Interface mutations in a nanobody against ribosomal protein uL30

The surface covered by this nanobody is a glutamate-rich patch of helices and loops on the large ribosomal subunit protein uL30 of Methanosarcina barkeri. All structures and binding effects described here are computed, not measured.

Target sequence: MYAIVRLRGQVNVRYTIEDTMKMLRLHKVNHCVLVPENPHFKGMVQKVKDYVAFGKIDANTLAEILENRGRLEGDTRLTEEYIRENTAYDSIQAFAEAVVNGETTLKSVPKLKPVFRLHPPRKGHAGIKRTVQQGGELGDHGDGINALLHKMR

Starting nanobody sequence: DVQLVESGGGLVQAGGSLRLSCAASGFTDDARKMYWGRQAPGKGREWVSGILLEDGLTAYASSVKGRFTISRDNAKNTLYLQMNNLKPEDTALYYCARRDKPPPGSPRPGPVHWGQGTQVTVSS

Co-folded model of the target and the binder:
């Protein structure tokens, strides 16, 4: 399961890149989405790699995001009781584990918004115009995406 | 009267199997979901597995995943828990629960009904 966070805005973005961002629902900076690790989504991620941070999200990080940033249609908060009432799971943590393991998707929670609006990272980004290999934030963080997402919870 | 009655518990050696049943009777409303919980001696209640009745989606606690299977027989209104490769730490009182659908237009969750439980004891 990839988490993808938009780091760069819409100014001077090529049409084909912005179309892929729209398909991913990444309209604004600091928005975050989850996608499965299949060839289709890997291709989409490669198209936008110069505008996003991405990597493999773990269950603890997803649970933290769901607890802090989970929103339903109508902009109400996702709660443990909503999960218990509307899914087969007993907790946000159990649900997050299942999502990361590919046993279910965010769509299994009725009315859950598929895009997380994250807080700007504590102490700022390392650099939004350089890749991780260059000491910045762009591209593949691998497991390091979890540290970035924690700063943005 | 609404009633949930568990059965199928017993004493079994480690590595063995048991199949628990939960017969539901007296309910007039559609259920939202059913689930199994357990309580070991001196410990709090632990959720084990659930099934969402509308679409048949199932979920398992990580401690039992791959060993336990939840299922339902709609014709008999009975919930099952197939427990394989049992371990001594699975020793507990196992109970079923049923969550009703919320009343129409209510923002509150439906009520939960509990069975009395069936004892499972796994010897080493």
């Amino acid at each position: 399961m990839y988490a993808i966070v938009r780091l760069r805005g819409q100014v001077n973005v090529r049409y084909t890149i912005e179309d892929t961002m729209k398909m991913l629902r990444l309209h604004k900076v600091n928005h975050c989405v989850l996608v499965p690790e299949n060839p289709h989504f890997k291709g989409m991620v490669q198209k936008v790699k110069d505008y996003v941070a991405f990597g493999k999200i773990d269950a603890n990080t997803l649970a933290e995001i769901l607890e802090n940033r989970g929103r339903l249609e109508g902009d109400t908060r996702l709660t443990e009781e909503y999960i218990r009432e509307n899914t087969a799971y007993d907790s946000i943590q159990a649900f997050a584990e299942a999502v990361v393991n590919g046993e279910t998707t965010l769509k299994s929670v009725p009315k859950l918004k598929p895009v997380f609006r994250l807080h700007p990272p504590r102490k700022g980004h390392a650099g939004i115009k350089r890749t991780v290999q260059q000491g910045g934030e762009l591209g593949d963080h691998g497991d390091g995406i979890n540290a970035l997402l924690h700063k943005m919870r | 009267d609404v009633q949930l009655v568990e059965s199928g518990g017993g004493l079994v050696q480690a590595g063995g199997s048991l199949r628990l049943s939960c017969a539901a009777s007296g309910f007039t409303d559609d259920a939202r979901k059913m689930y199994w919980g357990r309580q070991a001696p001196g410990k709090g209640r632990e959720w084990v597995s659930g099934i969402l009745l509308e679409d048949g989606l199932t979920a398992y606690a990580s401690s039992v995943k791959g060993r336990f299977t939840i299922s339902r027989d709609n014709a008999k209104n009975t919930l099952y828990l197939q427990m394989n490769n049992l371990k001594p730490e699975d020793t507990a009182l196992y109970y079923c629960a049923r969550r009703d659908k919320p009343p129409p237009g209510s923002p509150r969750p439906g009520p939960v009904h509990w069975g009395q439980g069936t004892q499972v004891t796994v010897s080493s």

Numbering is sequential along each chain, not by an antibody scheme. Each trial mutates the parent, meaning the best design so far.

Trial 1 puts leucine in place of the binder's Thr28 and is classified as slightly enhancing predicted affinity. Neither residue at this CDR1 position keeps in touch with the target, so the contacts do not explain the gain. Leu28 is carried forward.

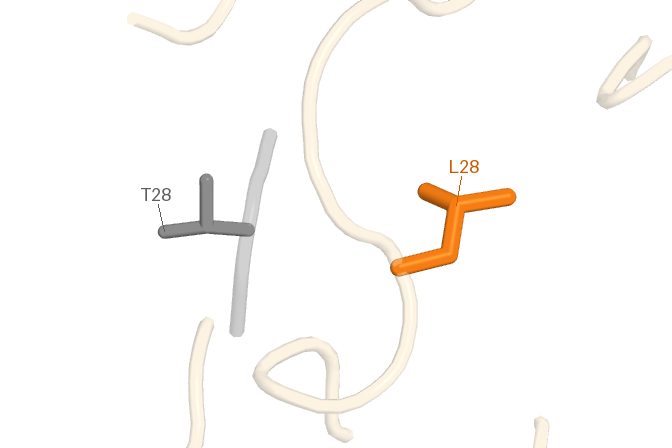
Leucine (orange) in place of Thr28 (gray), with the old binder overlaid on the new pose and no target residue (blue in other close-ups) near enough to draw. Only one of the repeated predictions is pictured each time, with dashes for its possible hydrogen bonds; the text follows the consensus of the predictions, so the two can differ.

Trial 2 evaluates isoleucine in place of Thr58 in CDR2, and the result is predicted to be a looser binder than the parent. Both side chains only graze target Ala88, so the added hydrophobic bulk appears to find little to cover. Elsewhere, binder Arg32 stops resting against target Glu85. The parent stands.

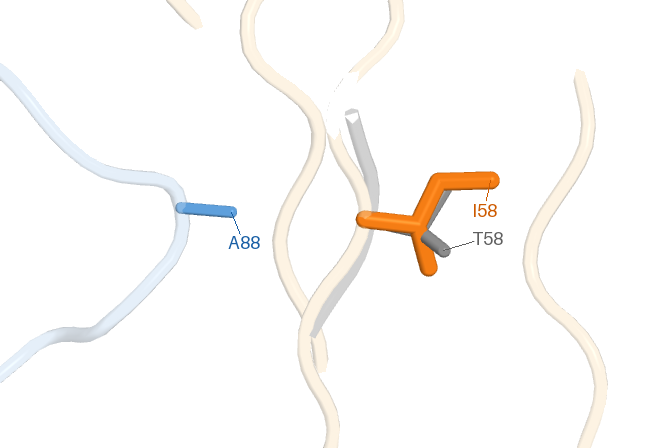
Isoleucine in place of Thr58, with target Ala88.

In trial 3, with tyrosine in place of Pro102 and arginine in place of Pro109, both in CDR3, the modelled association deteriorates. Tyr102 loses the proline's faint contact with target Glu85. Arg109 still lies against target Glu81, adds a salt bridge to it and reaches Glu85, but brings positive charge near target Arg84. Binder Arg32 also loses its packing with Glu85. Repulsion or a loop loosened by losing prolines may be responsible, and both mutations are dropped.

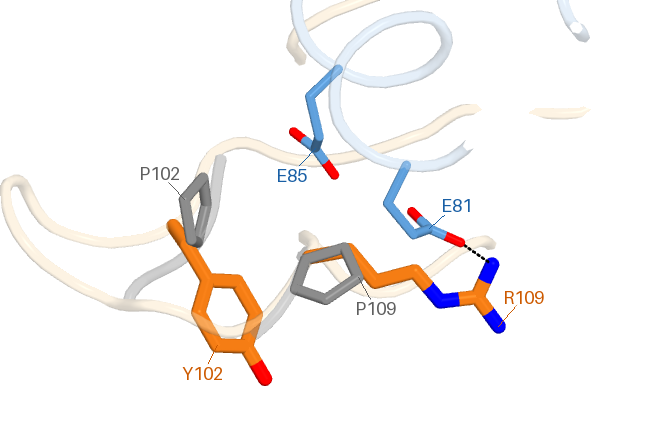
Arginine in place of Pro109 and tyrosine in place of Pro102, with target Glu81 and Glu85.

Trial 4 modifies CDR2 through glutamine in place of Leu52 and isoleucine in place of Thr58, and predicted affinity falls sharply. The parent's Leu52 sits against target Thr87 and Ala88, whereas the variant cannot be placed reliably. Since Ile58 alone costs less, losing the leucine's nonpolar contact probably adds to the damage. Neither mutation is kept.

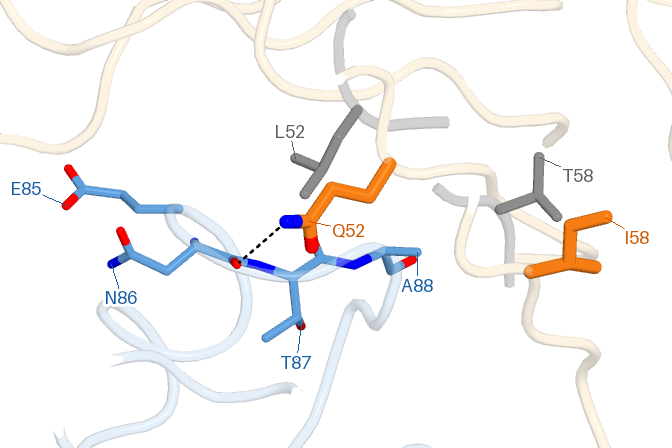
Glutamine in place of Leu52 and isoleucine in place of Thr58, with target Glu85, Asn86, Thr87 and Ala88.

In trial 5, with tryptophan in place of Arg99 in CDR3, the binder is predicted to underperform the parent. Arg99 forms salt bridges with target Glu81 and Glu85, despite lying near target Arg84. Tryptophan leans on Arg84 and Glu85, while binder Arg32 and Lys33 gain packing against target Asn86 and Arg84, respectively. This apparently fails to make up for the lost charge pairing, and Arg99 stays.

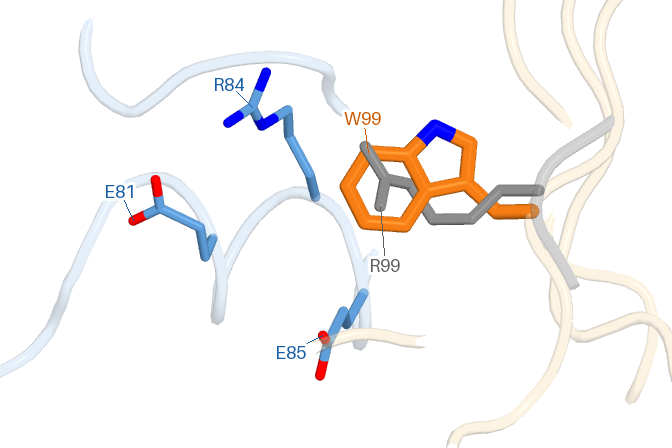
Tryptophan in place of Arg99, with target Glu81, Arg84 and Glu85.

Once trial 6 puts asparagine in place of Leu52 and glutamate in place of Leu53 in CDR2, the nanobody is expected to bind far more loosely. No dependable binding mode emerges, and the pair is discarded. In the parent, Leu52 covers target Thr87 and Ala88 while Leu53 has no lasting contact. The result fits a need for a nonpolar residue at 52, although the new charge at 53 could also contribute.

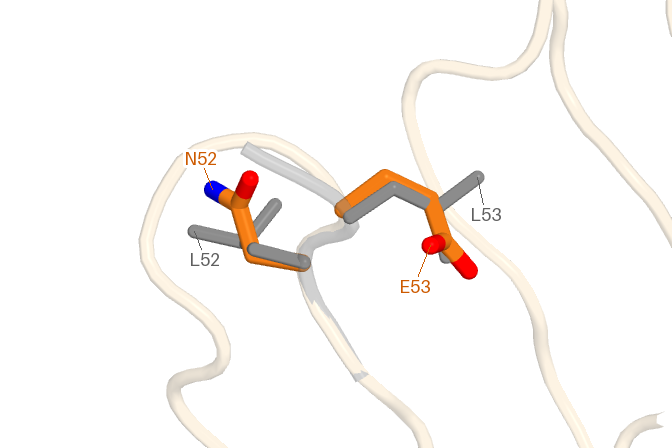
Asparagine in place of Leu52 and glutamate in place of Leu53, with the old binder overlaid on the new pose and no target residue near enough to draw.

Trial 7 combines glutamate in place of Leu57 with isoleucine in place of Thr58 in CDR2 and is classified as enhancing predicted affinity. Leu57 only brushes target Ala88, whereas Glu57 settles against it and hydrogen-bonds to its backbone, which suits a loop with exposed peptide groups. Ile58 skims target Ala88 and Tyr89. Because Ile58 alone is unfavorable, Glu57 is the likelier source of the gain, by itself or together with its neighbor. Both enter the parent.

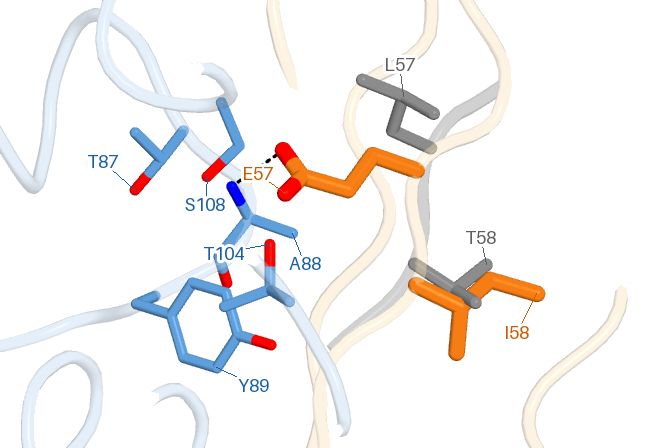
Glutamate in place of Leu57 and isoleucine in place of Thr58, with target Thr87, Ala88, Tyr89, Thr104 and Ser108.

Trial 8 evaluates lysine in place of Arg32 in CDR1 and asparagine in place of Asp55 in CDR2, and the result is predicted to be a tighter binder than the parent. Lys32 keeps the packing against target Glu85 and the hydrogen bond to target Asn86, but trades the Glu85 salt bridge for a hydrogen bond to that residue's backbone. Binder Lys33 gains contact with target Ala88. Asn55, like the aspartate, makes no persistent contact, though removing a negative charge may suit this acidic patch. Their effects cannot be separated, and both are carried forward.

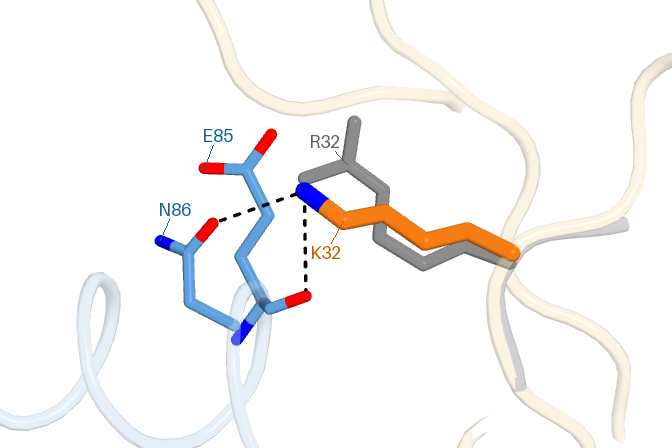
Lysine in place of Arg32, with target Glu85 and Asn86.

In trial 9, with aspartate in place of Lys33 in CDR1, the modelled association deteriorates greatly. Lys33 donates hydrogen bonds to the backbone of target Arg84, Thr87 and Tyr89, where a helix gives way to a loop. The short, negative aspartate cannot do so, and its new salt bridge with Arg84 seems a poor substitute. Binder Lys32 also shifts its hydrogen bonding from target Glu85 and Asn86 to the Arg84 backbone. Lys33 is retained.

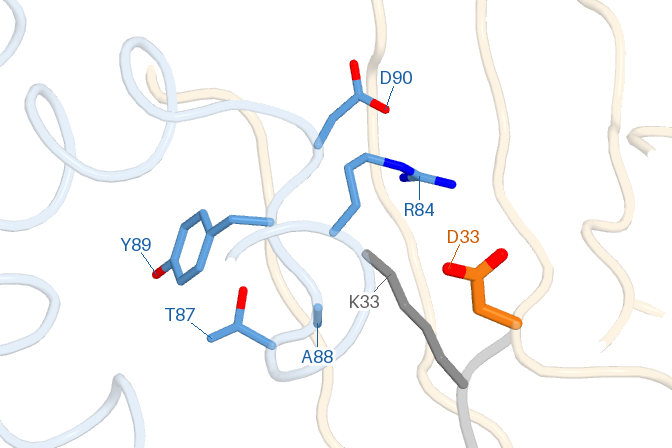
Aspartate in place of Lys33, with target Arg84, Thr87, Ala88, Tyr89 and Asp90.

Trial 10 modifies the binder through tyrosine in place of Lys33 and serine in place of Leu52, and computed affinity falls steeply. The variant's position on the target is too uncertain for new contacts to be read. Losing either the lysine's backbone bonds or the leucine's cover of target Asn86, Thr87 and Ala88 could account for this. The parent is unchanged.

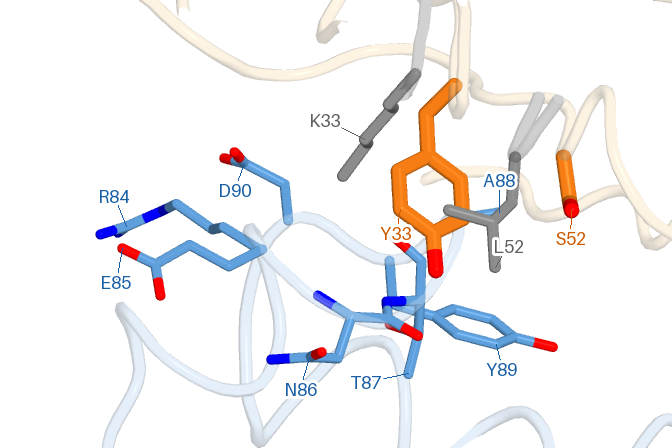
Tyrosine in place of Lys33 and serine in place of Leu52, with target residues Arg84 through Asp90.

In trial 11, with lysine in place of Arg99, the binder is predicted to underperform the parent. The charge remains near target Arg84, but the salt bridge moves from target Glu81 to Glu85, and the packing against Glu85 disappears. Among other shifts, binder Lys32 gains a salt bridge with Glu85 and loses its bond to target Asn86. Arginine's reach and broad tip thus seem to matter beyond charge, and Arg99 remains.

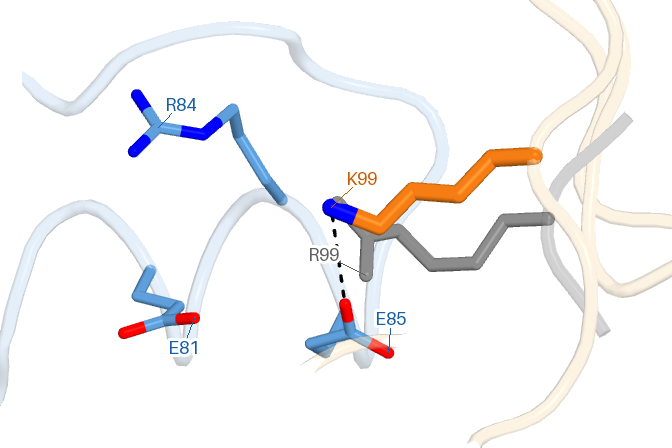
Lysine in place of Arg99, with target Glu81, Arg84 and Glu85.

Once trial 12 puts glutamate in place of Asp29 in CDR1 and threonine in place of Ile58, the nanobody is expected to bind about as before. Position 29 still has no regular contact, and position 58 still skims target Ala88 and Tyr89. Binder Lys32 and Arg99 gain salt bridges with target Glu85, perhaps offsetting lost contacts with Ala88, including the hydrogen bond from binder Glu57. Ile58 appears dispensable, but the parent is kept.

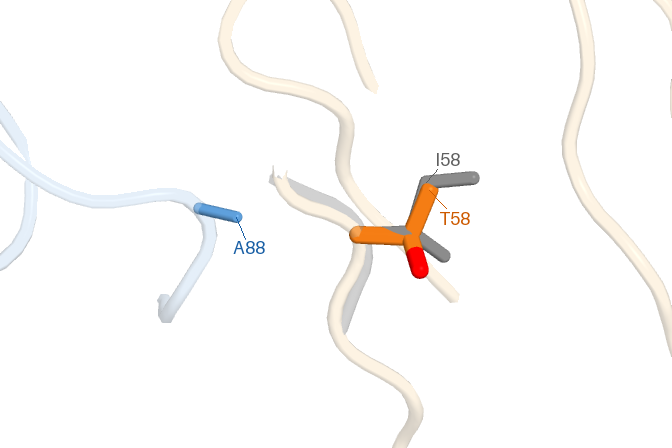
Threonine in place of Ile58, with target Ala88.

Trial 13 puts histidine in place of the binder's Lys32 and is classified as reducing predicted affinity. His32 keeps the backbone bond and packing with target Glu85 and adds a bond to its side chain, but loses the one to target Asn86. Other losses include the salt bridge between binder Lys65 and target Glu103, although binder Ser62 gains a bond to target Glu97. A shorter, mostly neutral ring may span this helix end less well, and Lys32 stays.

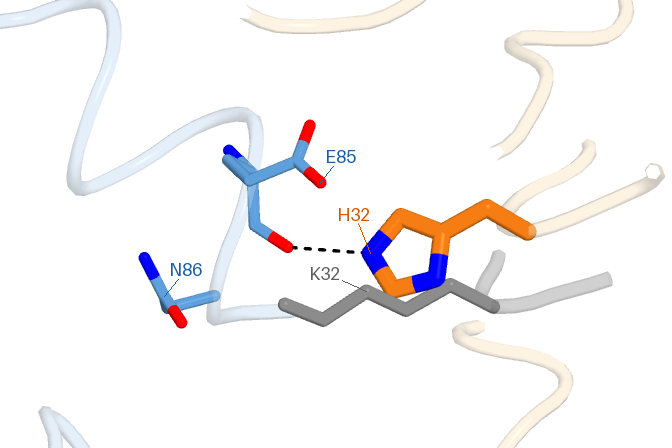
Histidine in place of Lys32, with target Glu85 and Asn86.

Trial 14 evaluates tyrosine in place of Ala59 in CDR2 and histidine in place of Gly110 in CDR3, and the result is predicted to be a far looser binder than the parent. Ala59 nestles against target Ala88 and Tyr89, and Gly110 just reaches target Glu85. The variant yields no trustworthy complex, possibly because a ring at either position crowds the interface. Both mutations are dropped.

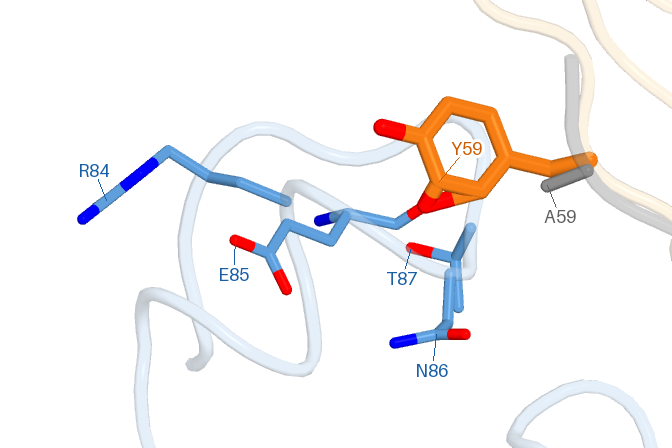
Tyrosine in place of Ala59, with the old binder overlaid on the new pose and target Arg84, Glu85, Asn86 and Thr87 drawn.

The best design overall comes from trial 8 and differs from the start by Leu28, Lys32, Asn55, Glu57 and Ile58. It is predicted to bind far better than the starting nanobody, with moderate confidence in the modelled interface.

Final nanobody sequence: DVQLVESGGGLVQAGGSLRLSCAASGFLDDAKKMYWGRQAPGKGREWVSGILLENGEIAYASSVKGRFTISRDNAKNTLYLQMNNLKPEDTALYYCARRDKPPPGSPRPGPVHWGQGTQVTVSS

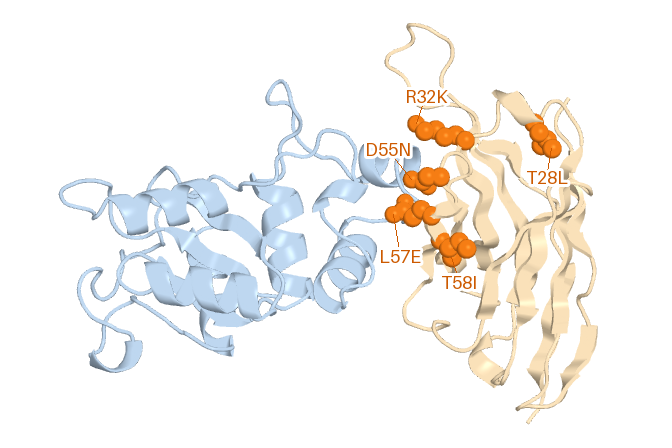
The whole final complex, with the target pale blue, the binder pale orange and the side chains that differ from the start as orange spheres.

The predictions favor a binder that grips the target's helix end and loop from Glu81 to Asp90. They favor lysine at binder position 33 to bond with the target backbone, lysine at 32 (tested together with Asn55) to span target Glu85 and Asn86, and arginine at 99 to pair with target Glu81. Along the target loop they favor nonpolar leucine at binder position 52 and, probably, hydrogen-bonding glutamate at 57. Framework Trp47 against target Tyr89 and Asp90, and framework Lys65 against target Glu103, extend the interface but are untested. The predictions disfavor an acid at 33, histidine at 32, and tryptophan or lysine at 99. On the evidence of paired mutations only, they also disfavor polar residues at 52, replacing both Pro102 and Pro109, and bulky rings at 59 and 110.